# Side-chain replacements in an antibody against a Paraburkholderia SRPBCC protein

The target was an SRPBCC family protein from Paraburkholderia. Its modelled binding site combined a helical stretch with neighbouring strands and loops, and the binder was an antibody Fv.

Target sequence: MATVYRDISVEAAAEDVWAALRDPANVAQVFAGVLTEARMENDVRWVTFADGTVIEERVIGVDDAHMRLAYTVGGGRFEHHHATLQVMQDSPQRCRVVWISDFKPDERIQMAEPLTDAGCAALKRNLARR

Starting antibody: VH: QITLKESGPTLVKPTQTLTLTCTVSGFSLTDYDVNWIRQPPGKALEWLGVIRISGNTRYNAAFMSRLTITKDNSKNQVVLTMNNMDPVDTATYYCARSRLLAFQIVFDYWGQGTLVTVSS VL: DIQMTQSPSSLSASVGDRVTITCKASQDIKTLLAWYQQKPGKAPKLLIYDASKRATGVPDRFSGSGYGTDFTFTISSLQPEDIATYFCQQLVSLPFTFGQGTKLEIK

Predicted complex (target, then binder):
Amino acid sequence: MATVYRDISVEAAAEDVWAALRDPANVAQVFAGVLTEARMENDVRWVTFADGTVIEERVIGVDDAHMRLAYTVGGGRFEHHHATLQVMQDSPQRCRVVWISDFKPDERIQMAEPLTDAGCAALKRNLARR
Amino acid sequence: QITLKESGPTLVKPTQTLTLTCTVSGFSLTDYDVNWIRQPPGKALEWLGVIRISGNTRYNAAFMSRLTITKDNSKNQVVLTMNNMDPVDTATYYCARSRLLAFQIVFDYWGQGTLVTVSS
Amino acid sequence: DIQMTQSPSSLSASVGDRVTITCKASQDIKTLLAWYQQKPGKAPKLLIYDASKRATGVPDRFSGSGYGTDFTFTISSLQPEDIATYFCQQLVSLPFTFGQGTKLEIK
Repeated sequence: MATVYRDISVEAAAEDVWAALRDPANVAQVFAGVLTEARMENDVRWVTFADGTVIEERVIGVDDAHMRLAYTVGGGRFEHHHATLQVMQDSPQRCRVVWISDFKPDERIQMAEPLTDAGCAALKRNLARR
Repeated sequence: QITLKESGPTLVKPTQTLTLTCTVSGFSLTDYDVNWIRQPPGKALEWLGVIRISGNTRYNAAFMSRLTITKDNSKNQVVLTMNNMDPVDTATYYCARSRLLAFQIVFDYWGQGTLVTVSS
Repeated sequence: DIQMTQSPSSLSASVGDRVTITCKASQDIKTLLAWYQQKPGKAPKLLIYDASKRATGVPDRFSGSGYGTDFTFTISSLQPEDIATYFCQQLVSLPFTFGQGTKLEIK
């Protein structure tokens, strides 16, 4: 099993960041610059990347008590994939987003790392206030 | 126009440290990874390592004890440092940008390369 | 490390000929393979990625195929400007490794 672990600081209140993340259909706005559009039907969302690539993701759950969203990437890109985004408060105006992806086969890390880093940069940029 | 250009010394003596600079234009180092690759005369290209947009690095295990890649995003520069050079390290050294395209890694733009000769 | 074995090492052909170059991986790399063109004194240029997909601006005469360990690169009708060395590269695992290249000459 390979893991991509990222912990990024966001200059915004935790509740505001969670309000944006907790709506799975809002993903294209949260990741604007990386994603261009998204469509959601039931628990599956179809996200379009800037190069036109479309990826399906199944939303596993939204846990407001822990400010945690879990999802899996489908479409045969992985043998197994599970990812979570969790908001952790640091101060009234600052939080962290902890993004963890676990997957097989381990070699998919060559794609997953640069993709996650681009996503982290987009999150910081798009969710910061003021 | 996207460009990468390698610069640095063309002649290095054995045991010395090589420092090469890759200067990039037409893209930001905050958006793309940069790789170093070399080609010894008459031999296959060898991937040396990558510095990612985050600043994290990955190195070829064969070279990692003497190889360092750093960058300065504001100067558009990626720097390769290779210690304890030997005549077998004589090669043309390239930097290349990498990205994901349809979730596949591609090295889409390369520098023209710089020949480094290691001899006494 | 994954070894990439490329053949032939050199090739001479006439304008208009169909040219075929092969690349063999020591392990299953699925489709994670690229092909490059390098002219003397110039930077390598990406032609094919993901075994069969042409990079932007690459003419139709260049194509690739294969899956797993055996890959083929084809120039359907050789042009004078295609004189170059051609390389394959696997992109499945570190270190990324390259074939030794095929030098293509006309006549």

All structures and effects reported here came from computational prediction of the interface, not from measurement. Numbering is sequential along each chain, and residues without a heavy-chain or light-chain label belong to the target.

Initially, heavy-chain Leu100 and Phe103 lay against a largely hydrophobic patch including Phe49, Ile55, Met111, Pro114 and Leu115. Heavy-chain Arg52 and Arg58 formed salt bridges with Glu113. Each round modified, and was compared with, the best design so far, called the template.

## Round 1: heavy-chain phenylalanine 103 to leucine and isoleucine 105 to glycine; light-chain leucine 32 to glutamine

These replacements were predicted to weaken binding greatly. In the template, heavy-chain Phe103 covered the hydrophobic patch, heavy-chain Ile105 rested against Gln110, and light-chain Leu32 grazed Arg108. The variant could not be placed reliably, and no single replacement could be blamed.

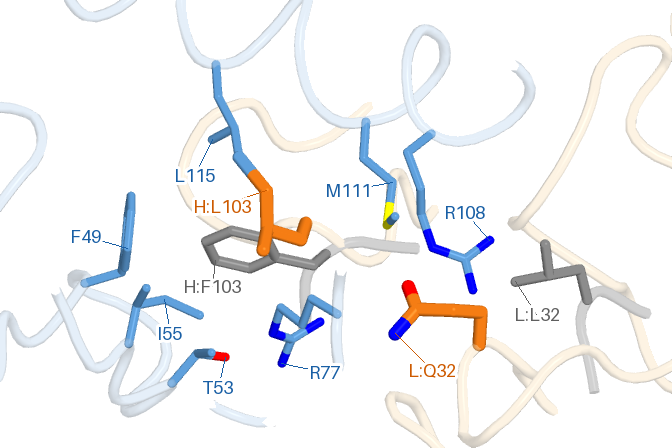
Heavy-chain phenylalanine 103 to leucine and light-chain leucine 32 to glutamine near Phe49, Arg108 and Met111, with old side chains gray, new ones orange and target residues blue. These views use one predicted model apiece and draw its polar contacts as dashes; a bond that most other predictions lack is treated as absent in the text.

## Round 2: heavy-chain isoleucine 105 to tryptophan

Predicted affinity decreased sharply. The isoleucine had fitted against Gln110, where the much larger indole ring may have lacked room, although no dependable complex emerged to confirm this.

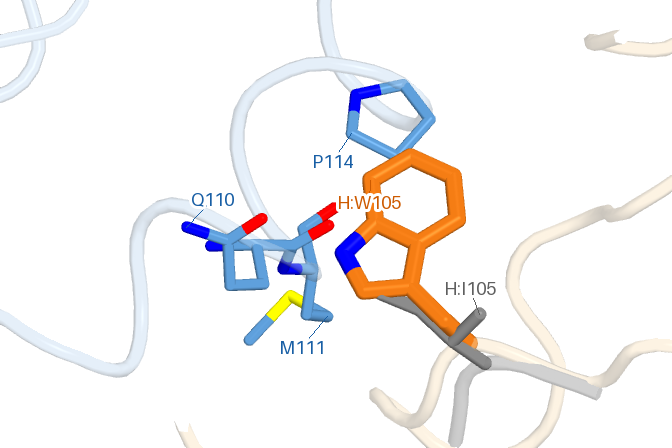
Heavy-chain isoleucine 105 to tryptophan, overlaid on the template pose beside Gln110, Met111 and Pro114.

## Round 3: heavy-chain alanine 102 to asparagine

This replacement was predicted to strengthen binding and entered the template. The asparagine kept alanine's backbone hydrogen bond to Asp51 and added a hydrogen bond to Arg77. A neutral amide, able to donate and accept hydrogen bonds, plausibly suited these loops of mixed charge.

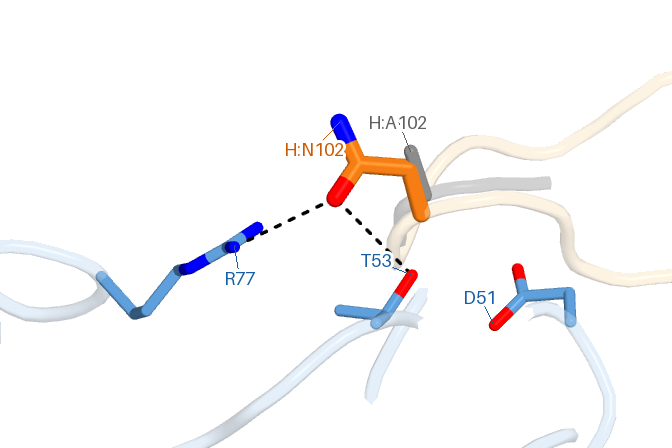
Heavy-chain alanine 102 to asparagine, with Asp51, Thr53 and Arg77.

## Round 4: light-chain leucine 32 to phenylalanine

The change was predicted to be damaging. The ring lay against Arg108, which leucine had only brushed, so the added contact did not explain the decline.

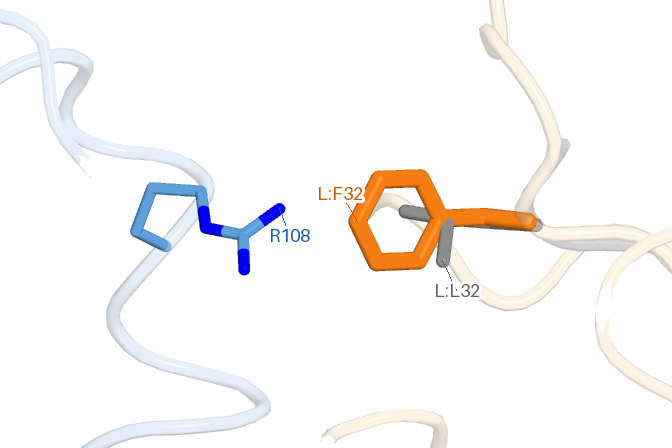
Light-chain leucine 32 to phenylalanine, beside Arg108.

## Round 5: heavy-chain arginine 52 to isoleucine; light-chain valine 92 to histidine and phenylalanine 96 to serine

A large decrease in predicted affinity followed. Heavy-chain Arg52 had paired with Glu113, while light-chain Val92 met Glu107 and light-chain Phe96 skimmed Gln110. Losing the salt bridge was one possible cause, but the variant's placement was uncertain.

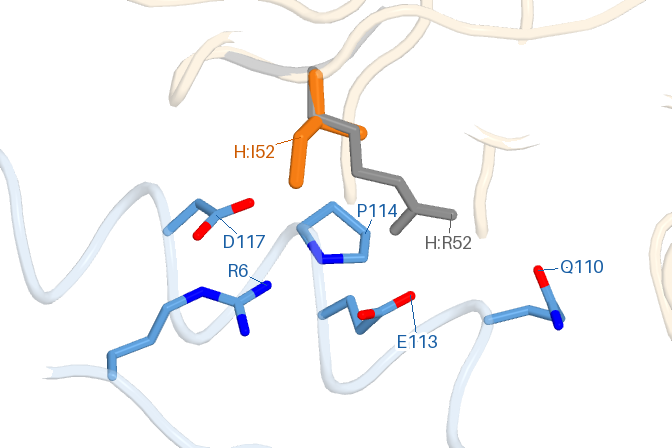
Heavy-chain arginine 52 to isoleucine, overlaid on the template pose near Gln110, Glu113 and Asp117.

## Round 6: heavy-chain arginine 58 to tyrosine and leucine 100 to isoleucine; light-chain serine 93 to glycine

This set was predicted to be severely damaging, and gave no reliable complex. It removed the charge through which heavy-chain Arg58 engaged Glu113 and reshaped the side chain against Met111, Pro114 and Leu115. Either could have mattered, as could added flexibility at light-chain position 93, which had scarcely reached Gln110.

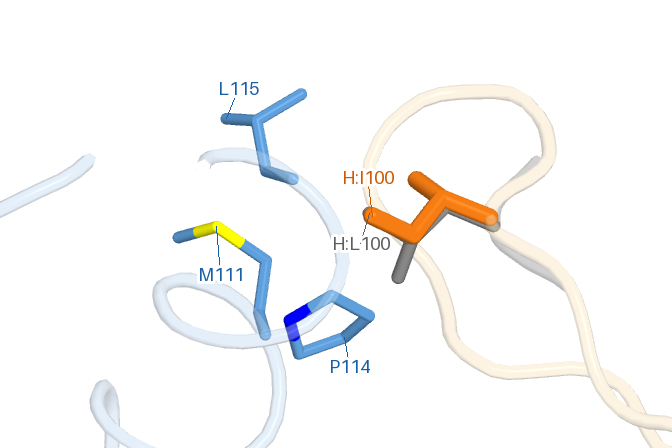
Heavy-chain leucine 100 to isoleucine, overlaid on the template pose against Met111, Pro114 and Leu115.

## Round 7: heavy-chain isoleucine 53 to leucine, arginine 58 to tyrosine and asparagine 102 to alanine

Predicted binding was much weaker, with no trustworthy arrangement of the partners. Heavy-chain Ile53 had contacted Asp117 and Ala118. The other two replacements removed side chains that engaged Glu113 and Arg77, so lost polar interactions may have contributed.

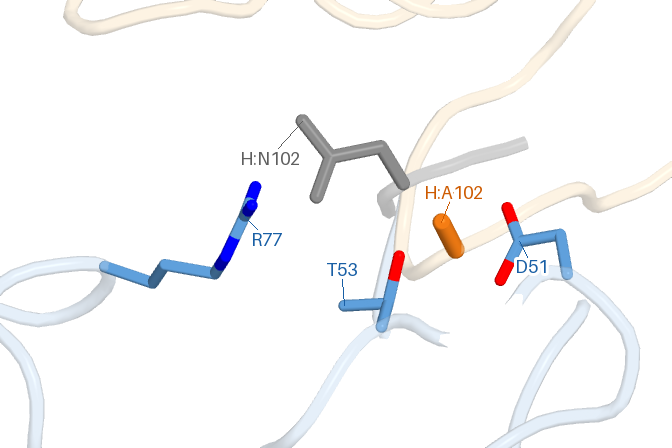
Heavy-chain asparagine 102 to alanine, with Asp51, Thr53 and Arg77.

## Round 8: light-chain valine 92 to serine

Predicted affinity decreased. Valine had rested against Glu107, whereas serine only grazed Glu107 and Gln110, and light-chain Phe96 settled against Gln110. This exchange of contacts offered no clear explanation.

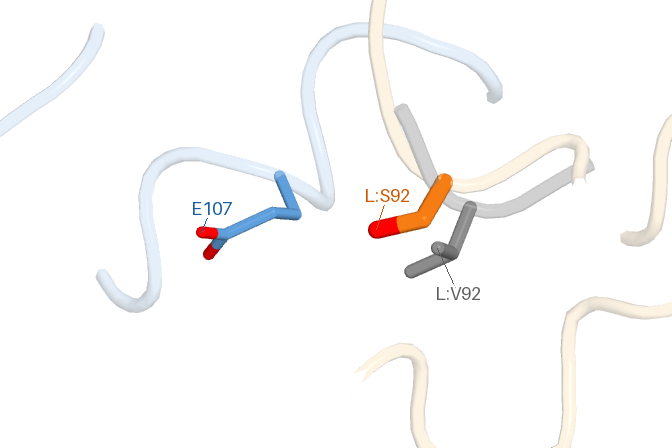
Light-chain valine 92 to serine, beside Glu107.

## Round 9: heavy-chain phenylalanine 103 to leucine; light-chain valine 92 to asparagine

The pair was predicted to be advantageous and was carried forward. Heavy-chain Leu103 retained contact with Phe49, Ile55 and Leu115 and exchanged Met111 for Arg77, suggesting that the patch did not require an aromatic ring. Light-chain Asn92 only brushed Glu107, Arg108 and Gln110. Elsewhere, heavy-chain Ser54 gained a hydrogen bond to Asp117, and light-chain Phe96 closed against Gln110. Neither replacement could be credited alone.

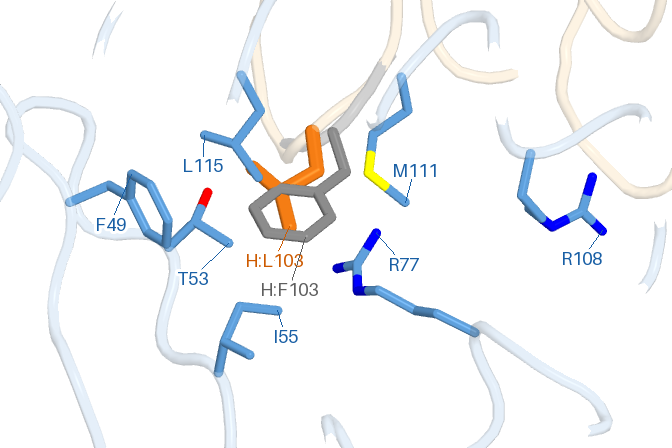
Heavy-chain phenylalanine 103 to leucine, among Phe49, Ile55, Arg77 and Leu115.

## Round 10: heavy-chain leucine 101 to threonine

This replacement was predicted to be tolerated, with essentially no effect, and the template was kept. Contact with Asp51 at this position became marginal, and heavy-chain Asn102 lost its hydrogen bonds to Arg77. These interactions therefore appeared dispensable here.

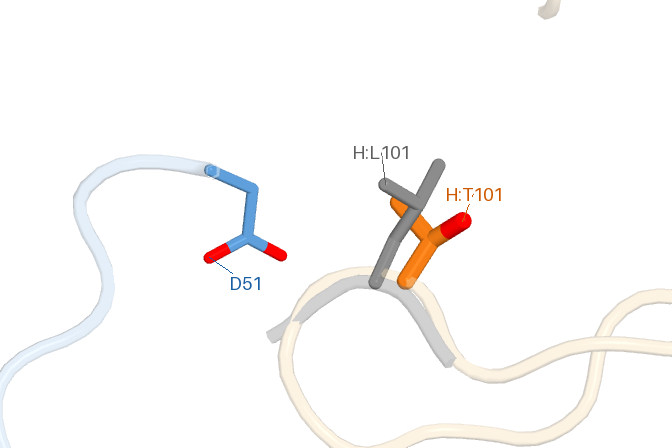
Heavy-chain leucine 101 to threonine, beside Asp51.

## Round 11: heavy-chain arginine 58 to tyrosine, asparagine 102 to alanine and leucine 103 to phenylalanine

Together these were predicted to weaken binding markedly. Tyrosine offered Glu113 a hydrogen bond in place of a salt bridge, alanine kept the Asp51 backbone bond but not the bonds to Arg77, and phenylalanine still covered the hydrophobic patch. Heavy-chain Ser54 also lost its bond to Asp117. New contacts, including a salt bridge from light-chain Asp50 to Arg77, apparently did not compensate.

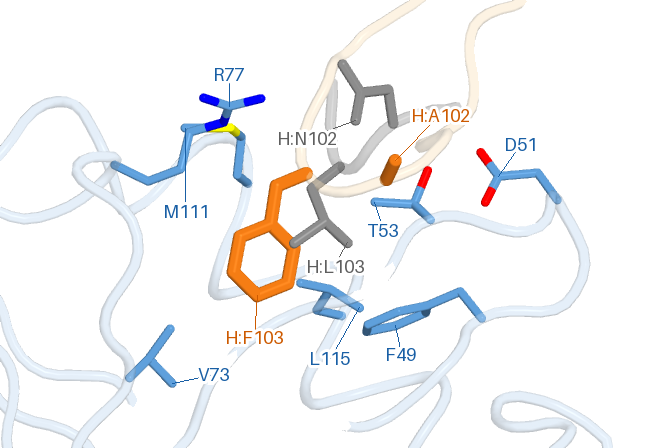
Heavy-chain leucine 103 to phenylalanine and asparagine 102 to alanine, near Phe49, Asp51, Arg77 and Leu115.

## Round 12: heavy-chain asparagine 56 to aspartate and leucine 100 to serine; light-chain leucine 94 to aspartate

Predicted affinity fell steeply, and the binding geometry was unresolved. Heavy-chain Asn56 had hardly reached Arg6, but heavy-chain Leu100 had covered Met111, Pro114 and Leu115, and light-chain Leu94 had met Gln110. Smaller polar side chains probably could not sustain that packing.

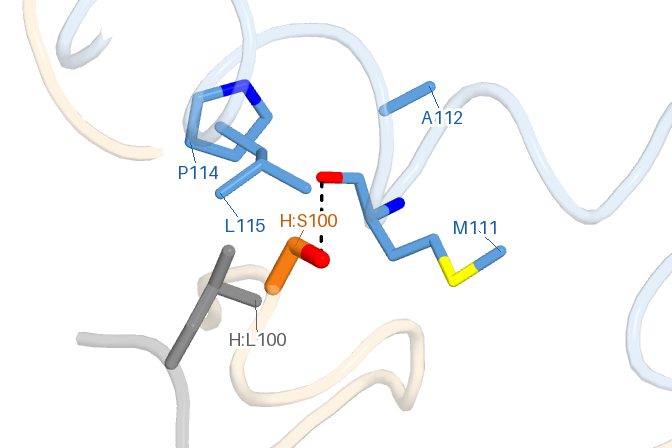
Heavy-chain leucine 100 to serine, with Met111, Pro114 and Leu115.

## Round 13: heavy-chain isoleucine 105 to valine; light-chain lysine 30 to glutamate and threonine 31 to aspartate

Predicted affinity increased, and all three replacements joined the template. Neither light-chain position had made steady contact before. Now light-chain Glu30 formed salt bridges with Arg77 and Arg108, and light-chain Asp31 with Arg77. Heavy-chain Val105 preserved packing against Gln110, which gained a backbone hydrogen bond from light-chain Leu91, while heavy-chain Asn102 released Arg77. Charge complementarity was a likely contributor, though it was not tested separately.

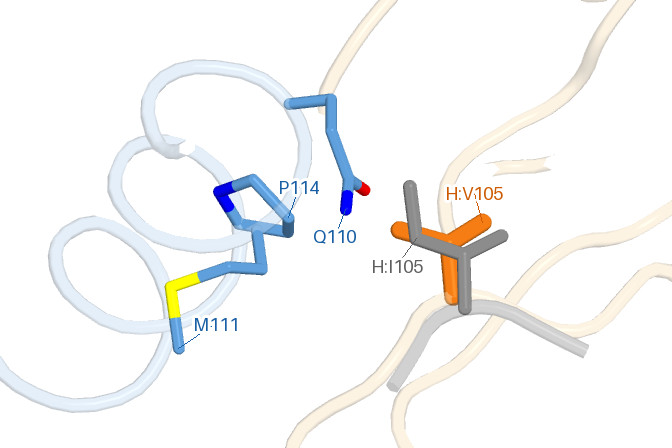
Heavy-chain isoleucine 105 to valine, beside Gln110, Met111 and Pro114.

## Round 14: heavy-chain aspartate 33 to asparagine and asparagine 102 to aspartate

The exchange was predicted to be strongly damaging. Heavy-chain position 33 grazed Pro114 both before and after. Heavy-chain Asp102 kept the backbone bond to Asp51, but lost asparagine's hydrogen bond to Thr53 and brought a negative charge close to Asp51. Repulsion between the carboxylates was a plausible, though not isolated, cause.

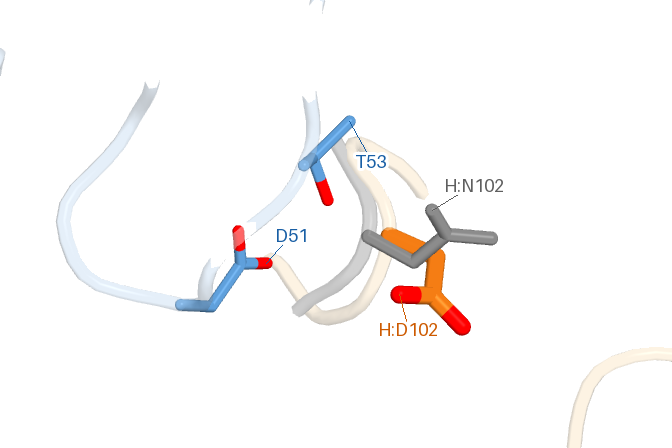
Heavy-chain asparagine 102 to aspartate, with Asp51 and Thr53.

## Round 15: heavy-chain isoleucine 53 to valine, asparagine 56 to serine and arginine 58 to threonine

These replacements were predicted to weaken binding greatly. None of the shorter side chains held steady contact with the target. Packing against Asp117 and one Glu113 salt bridge disappeared, suggesting that reach mattered along this edge.

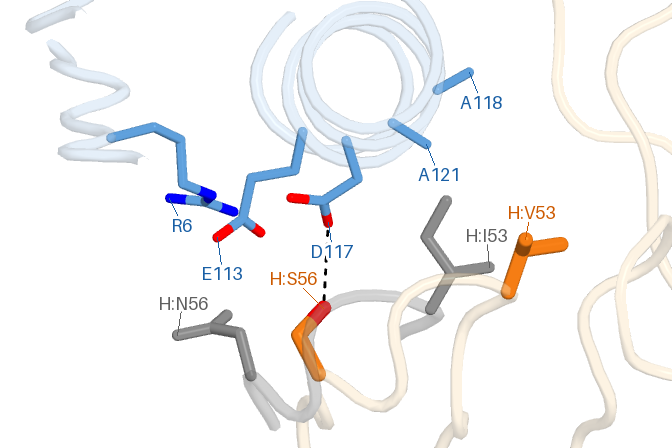
Heavy-chain isoleucine 53 to valine and asparagine 56 to serine, near Arg6, Glu113 and Asp117.

## The resulting antibody and what the predictions favored

The round 13 template was the best overall, with far stronger predicted binding than the start and a confidently modelled interface. It carried heavy-chain Asn102, Leu103 and Val105 and light-chain Glu30, Asp31 and Asn92.

Final antibody: VH: QITLKESGPTLVKPTQTLTLTCTVSGFSLTDYDVNWIRQPPGKALEWLGVIRISGNTRYNAAFMSRLTITKDNSKNQVVLTMNNMDPVDTATYYCARSRLLNLQVVFDYWGQGTLVTVSS VL: DIQMTQSPSSLSASVGDRVTITCKASQDIEDLLAWYQQKPGKAPKLLIYDASKRATGVPDRFSGSGYGTDFTFTISSLQPEDIATYFCQQLNSLPFTFGQGTKLEIK

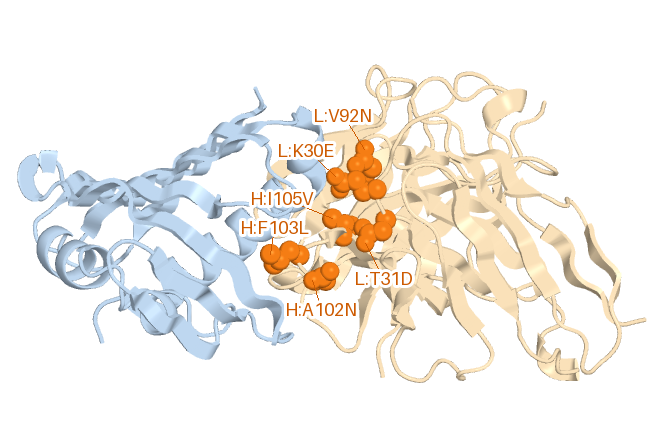
The final complex, with the target pale blue, the antibody pale orange and side chains that differ from the start as orange spheres.

The predictions favored a hydrophobic centre, with heavy-chain Leu100 and Leu103 covering the patch around Leu115, and modest aliphatic residues at heavy-chain 105 and light-chain 94 against Gln110. Around it they favored complementary charges: heavy-chain Arg52 and Arg58 for Glu113, and acidic light-chain residues 30 and 31 facing the Arg77 and Arg108 pair. Neutral, polar asparagine at heavy-chain 102 was the only gain isolated by a single replacement.

The predictions disfavored tryptophan at heavy-chain 105, phenylalanine at light-chain 32 and serine at light-chain 92. On the evidence of combined replacements, they also argued against removing either arginine facing Glu113, replacing heavy-chain Leu100, or placing a negative charge beside Asp51.